Student: The target is a YdhG-like domain-containing protein from Blastococcus, and the site mixes aromatic rings with positive charges and exposed loop backbone. How can a nanobody cover the rings while satisfying the polar groups beside them?

The target sequence is MSGPEPFPDEAVRGYVDALTPDGRALFDRFSALVLAEHPEATMTWAYAMPTFVVGERRLHVGVWKHGLSLYGWDADRSGGFCDRYPTLCGDRGTLKLPHREMARIPDEHLRDLVRATFAA

The starting nanobody is EVQLVESGGGLVQPGGSLRLSCAASGRTFSTYDTAWFRQAPGQEREFVAGIISDGDPILYADSVRGRFTNSRDNSKNTLYLQMNSLRAEDTAVYYCAADRGINFNYIDRPSAYAYWGQGTLVTVSS

In silico complex, binder last:
Amino acid sequence: MSGPEPFPDEAVRGYVDALTPDGRALFDRFSALVLAEHPEATMTWAYAMPTFVVGERRLHVGVWKHGLSLYGWDADRSGGFCDRYPTLCGDRGTLKLPHREMARIPDEHLRDLVRATFAA
Amino acid sequence: EVQLVESGGGLVQPGGSLRLSCAASGRTFSTYDTAWFRQAPGQEREFVAGIISDGDPILYADSVRGRFTNSRDNSKNTLYLQMNSLRAEDTAVYYCAADRGINFNYIDRPSAYAYWGQGTLVTVSS
């Protein structure tokens, strides 16, 4: 028996089910960290992407050939991430996390990022 | 520094299709963030679809998702909006907009874009 359904929207499920194993691993890792920090987080579908919702905050999560991307994100809400990884951060409201970079980033730093991203 | 010209608007019956084009003069669209907006009478301009300059991803307002397809042909420096399953509620003037360095948090805001076309009218009526 599989674990609980983390994605209540059928569009989100279809998107996630179509991911490559490597892309799915990135998505599952990031999603697990979001839910660990914010058990109240819900998942919806916006801009043709899975979208985490915590309160009034939205974070769109895209998976592509080269890795994971976060959209609707503010560098001012990085929880120290941009100090640690300045070359990954910019002023475009996006955070691109290629496979190679994700492999080097400890979960602790991603949890800090998630915590800051969704802070009120 | 970029000039945008929309074409392809017209009168169409509900359930019909139209293809809008936005031709750019000057630099290629590959260096610009681009979007389609629409404005119905008495309404604010509404985001329809967008492509950020690195091409990842193609964005849609929920109201048009599954019916409209936004695409870009860099060899022709042209942005396309294929509109299928049109409804009366899609009646509007459609605008192409572009700028560089758009922050994703503002991609759906008309004020984020410096360059605009003159618009092309789409009327969906039986």

Tutor: We can examine that edit by edit, numbering each chain sequentially rather than by an antibody scheme. Every structure and change in binding here is predicted, not measured.

Student: The first design changes G to D at position 55 in CDR2 and G to E at position 101 in CDR3. G55 has no steady contact, and G101 only grazes target R92. What happens?

Tutor: Computed binding goes up, and this becomes the running best. D55 hydrogen-bonds to target S69 and Y71 and forms a salt bridge with K96, while E101 rests against target R92. Acids plausibly suit this basic patch, though this design cannot separate their contributions.

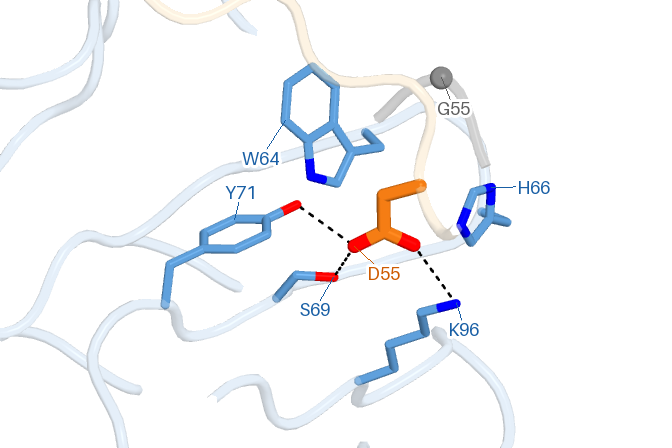
G to D at position 55 near target S69, Y71 and K96, with the old residue gray, the new one orange and the target's residues blue. The close-ups each come from a single predicted structure, whose polar contacts are dashed; some don't hold up in repeat predictions, and the text doesn't count them.

Student: What about S to I at position 53? That CDR2 serine just brushes target R92.

Tutor: The edit is predicted to be neutral and is not kept. Isoleucine finds no steady partner, so its extra hydrocarbon probably goes unused.

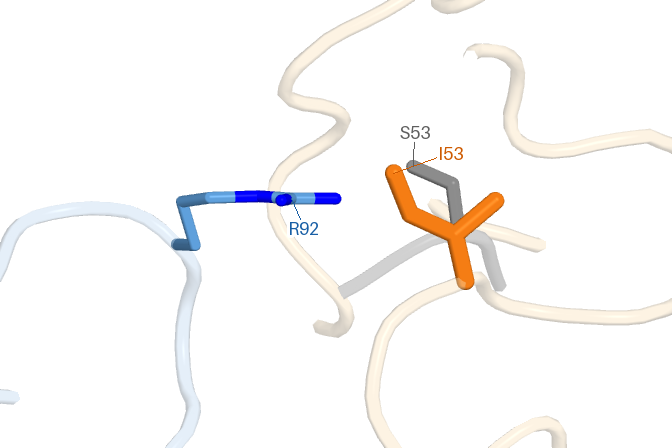
S to I at position 53, beside target R92.

Student: Next come F to W at position 104 and N to R at position 105, in CDR3. F104 sits among target Y47, H60, Y71, G72 and G93, with a backbone hydrogen bond to R92. N105 touches target G72 and hydrogen-bonds to the backbone of W73.

Tutor: This is a far poorer predicted binder, so both are dropped. W104 keeps the old contacts and adds target M49 and T94, while R105 trades its hydrogen bond for a salt bridge with target D74. The contacts do not explain so large a loss, and neither edit can be singled out.

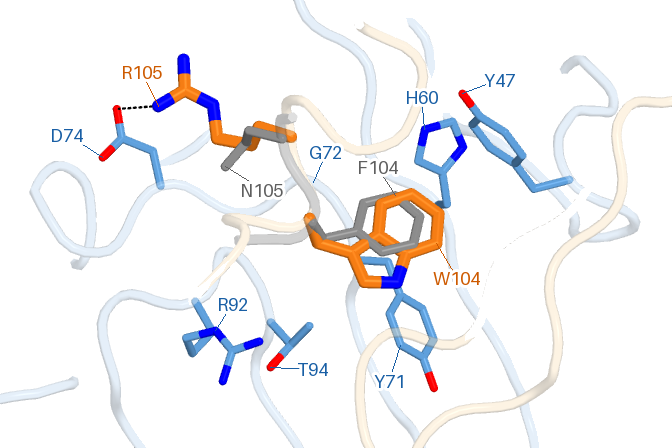
F to W at position 104 and N to R at position 105, near target Y47, H60, Y71 and D74.

Student: In CDR2, P57 lies against target W64 and Y71. How does P to W at position 57 fare?

Tutor: Computed binding goes down sharply, and the running best stands. No reliable pose emerges, so it is only an inference that the indole is too bulky here.

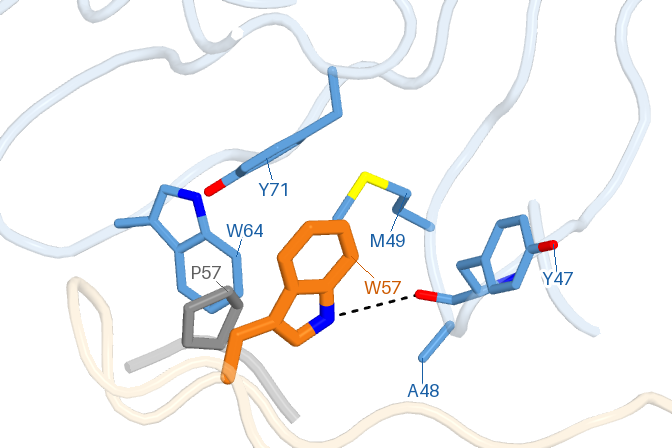
P to W at position 57, near target M49, W64 and Y71.

Student: And P to G at position 57, beside those same two rings?

Tutor: That is predicted to be beneficial and is carried forward. G57 hardly touches them, but contacts shift elsewhere. Binder D54 gains a salt bridge with target R92, and binder Y60 meets target A48. Binder D55 settles against target Y71, although its salt bridge with target K96 is among the contacts lost. A small, flexible residue may let the loop seat better.

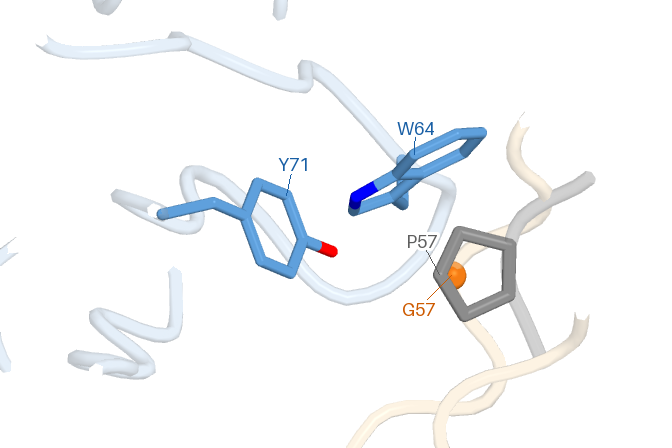
P to G at position 57, beside target W64 and Y71.

Student: Binder D55 now touches target H66, Y71 and K96 and hydrogen-bonds to S69 and Y71. What does D to G at position 55 do?

Tutor: It gives a poorer predicted binder, so aspartate stays. Glycine only skims target W64 and H66. Binder D54 takes over the hydrogen bonds, but target R92 loses its salt bridges with binder D33 and D54 and its bond to the backbone of I102. This isolates a contribution from D55, which may free its neighbor to hold the arginine.

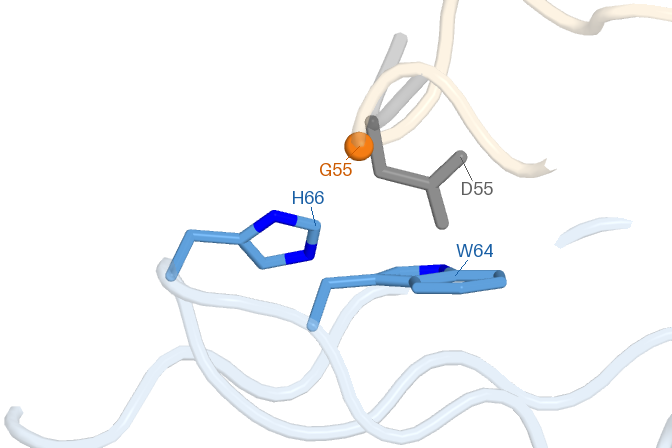
D to G at position 55, near target W64 and H66.

Student: In CDR3, N103 leans on target R92 and hydrogen-bonds to the backbone of D91. What follows from N to H at position 103?

Tutor: The design is a better predicted binder and becomes the running best. H103 lies against target R92 and G93, and its hydrogen bond goes to the G93 backbone. Imidazole probably suits this loop by combining a flat face with polar nitrogens.

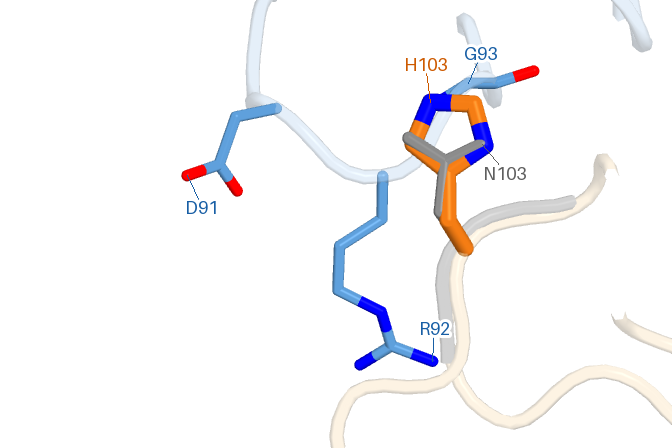
N to H at position 103, beside target D91, R92 and G93.

Student: Now take D to N at position 33, in CDR1, with D to E at position 55. D33 has a salt bridge with target R92, and D55 has its hydrogen bonds to target S69 and Y71.

Tutor: Together they are predicted to be strongly deleterious, with no trustworthy pose, and neither is kept. Asparagine removes a charge, and glutamate pushes a carboxylate farther out. Either could be responsible.

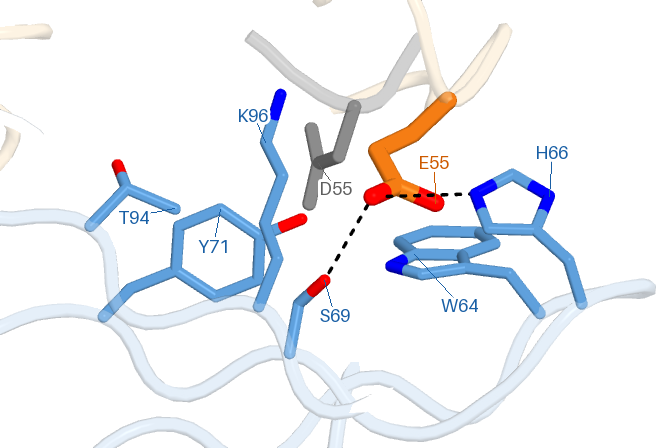
D to E at position 55, near target H66, S69, Y71 and K96.

Student: What about Y in that same hydrogen-bonding spot, as the single edit D to Y at position 55?

Tutor: Computed binding falls a long way, and D55 remains. Tyrosine makes only glancing contact with target Y71. Its hydroxyl, at the end of a large ring, apparently cannot replace a compact carboxylate.

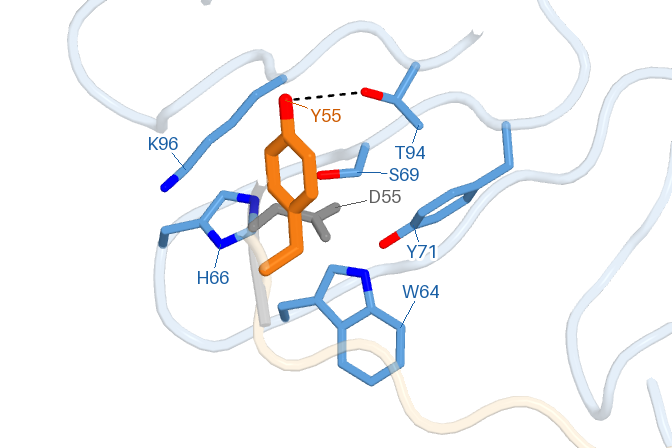
D to Y at position 55, near target W64, S69, Y71 and K96.

Student: Binder F104 still nestles among target Y47, H60 and Y71. How does F to Q at position 104 turn out?

Tutor: It makes a much poorer predicted binder and is set aside. The nanobody cannot be placed with confidence. A flexible amide is probably a poor substitute for a phenyl ring in these aromatic surroundings.

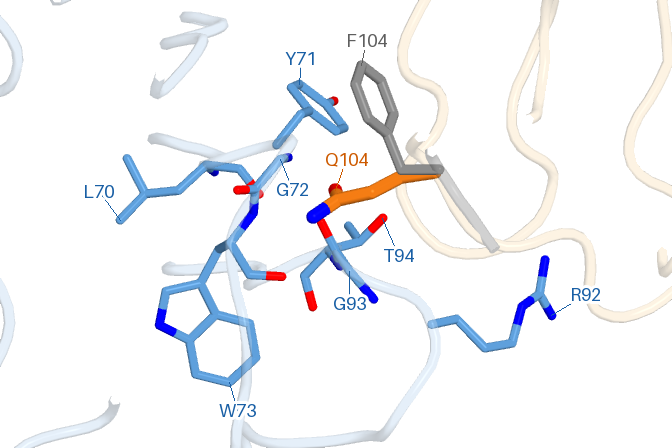
F to Q at position 104, near target Y71, G72, R92 and G93.

Student: Another design pairs G to Y at position 57 with I to V at position 58. G57 lightly touches target W64 and Y71, and I58 brushes target Y47, M49 and W64.

Tutor: Computed binding drops steeply, the pose is uncertain, and both edits are discarded. Crowding at position 57 would agree with the tryptophan result, but the valine may contribute too.

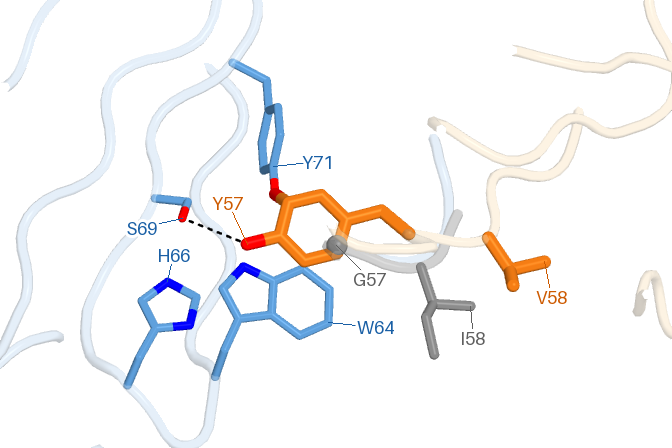
G to Y at position 57 and I to V at position 58, near target W64, H66 and Y71.

Student: L59 in CDR2 rests on target Y47. What is the effect of L to H at position 59?

Tutor: It is predicted to be highly deleterious, so leucine stays. There is no dependable pose to inspect, but a polar, rigid ring may cover the tyrosine less well than leucine does.

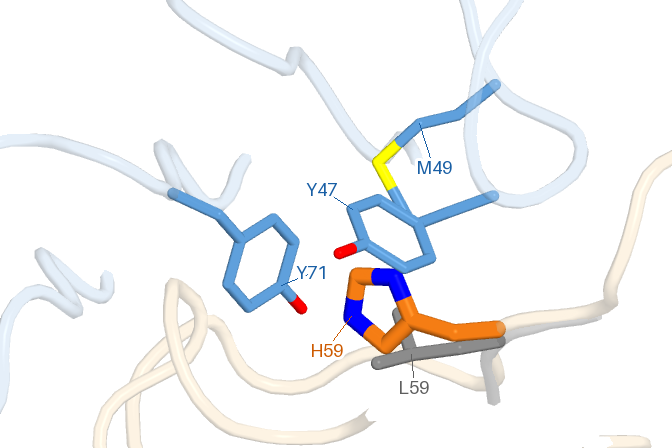
L to H at position 59, near target Y47, M49 and Y71.

Student: And H to F at position 103? The histidine contacts target R92 and G93 and hydrogen-bonds to the G93 backbone.

Tutor: The result is a far poorer predicted binder, and histidine is retained. F103 still touches target R92, but the G93 contacts disappear, as does the backbone bond from binder I102 to target R92. A ring alone seems insufficient, since both asparagine and histidine offer a hydrogen bond that phenylalanine cannot.

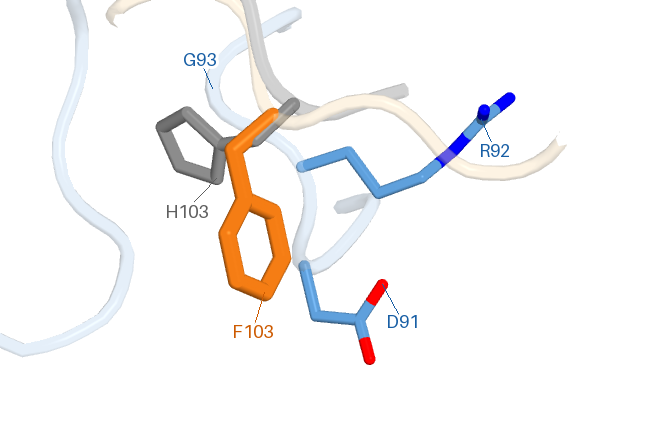
H to F at position 103, beside target D91, R92 and G93.

Student: Suppose H to Y at position 103 comes with F to Y at position 104. The histidine bonds to target G93, and the phenylalanine sits against target Y47, H60 and Y71.

Tutor: Computed binding goes down greatly, with no convincing pose, and the running best is unchanged. Tyrosine might be too long at 103 or bury an unpaired hydroxyl at 104, but the two effects cannot be told apart.

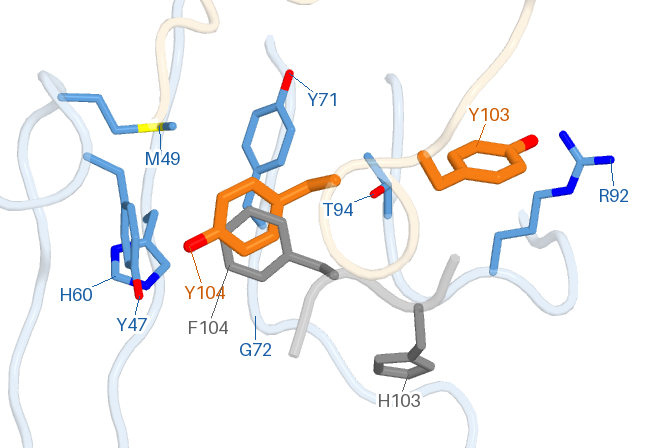
H to Y at position 103 and F to Y at position 104, near target Y47, H60, Y71 and R92.

Student: What of F to S at position 104, within that same cluster of target rings?

Tutor: This is predicted to be severely deleterious and is not adopted. The binding geometry is unresolved, but serine would presumably leave most of the ring's space empty.

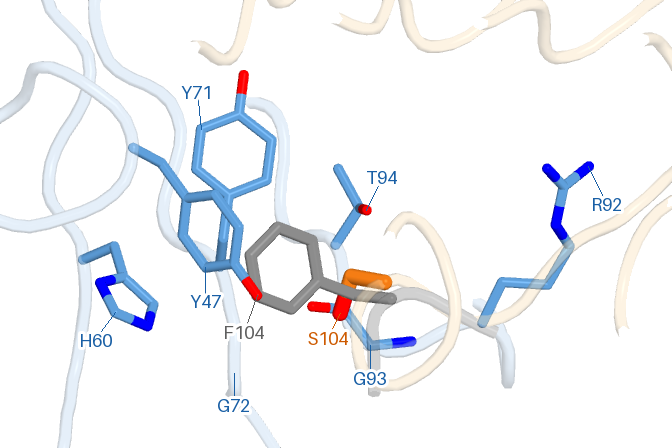
F to S at position 104, near target Y47, H60, Y71 and G93.

Student: Which design is best overall?

Tutor: The one carrying G to D at position 55, P to G at position 57, G to E at position 101 and N to H at position 103. It is a far better predicted binder than the start, with a confidently modelled interface.

Its sequence is EVQLVESGGGLVQPGGSLRLSCAASGRTFSTYDTAWFRQAPGQEREFVAGIISDDDGILYADSVRGRFTNSRDNSKNTLYLQMNSLRAEDTAVYYCAADREIHFNYIDRPSAYAYWGQGTLVTVSS

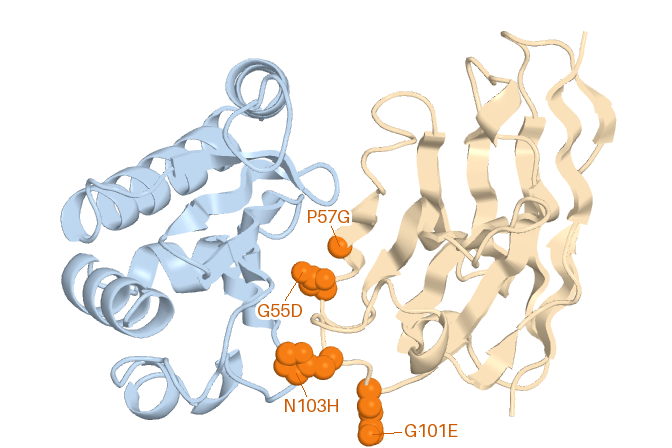
The whole final complex, with the target pale blue, the binder pale orange and side chains that differ from the start as orange spheres.

Student: So what does this target want from a binder?

Tutor: The predictions favor phenylalanine at binder position 104, among target Y47, H60 and Y71, and leucine at 59 against target Y47. They favor a short acid at 55 for target S69 and Y71, glycine at 57, and a small hydrogen-bonding ring at 103 for the target's G93 backbone. Target R92 is held by binder D33, S53, D54 and the CDR3 backbone, while the separate value of binder E101 is unknown.

They disfavor bulk at 57, losing the aspartate at 55, a purely hydrophobic ring at 103, and polar replacements at 59 or 104. Extra contacts from larger side chains do not guarantee better computed binding.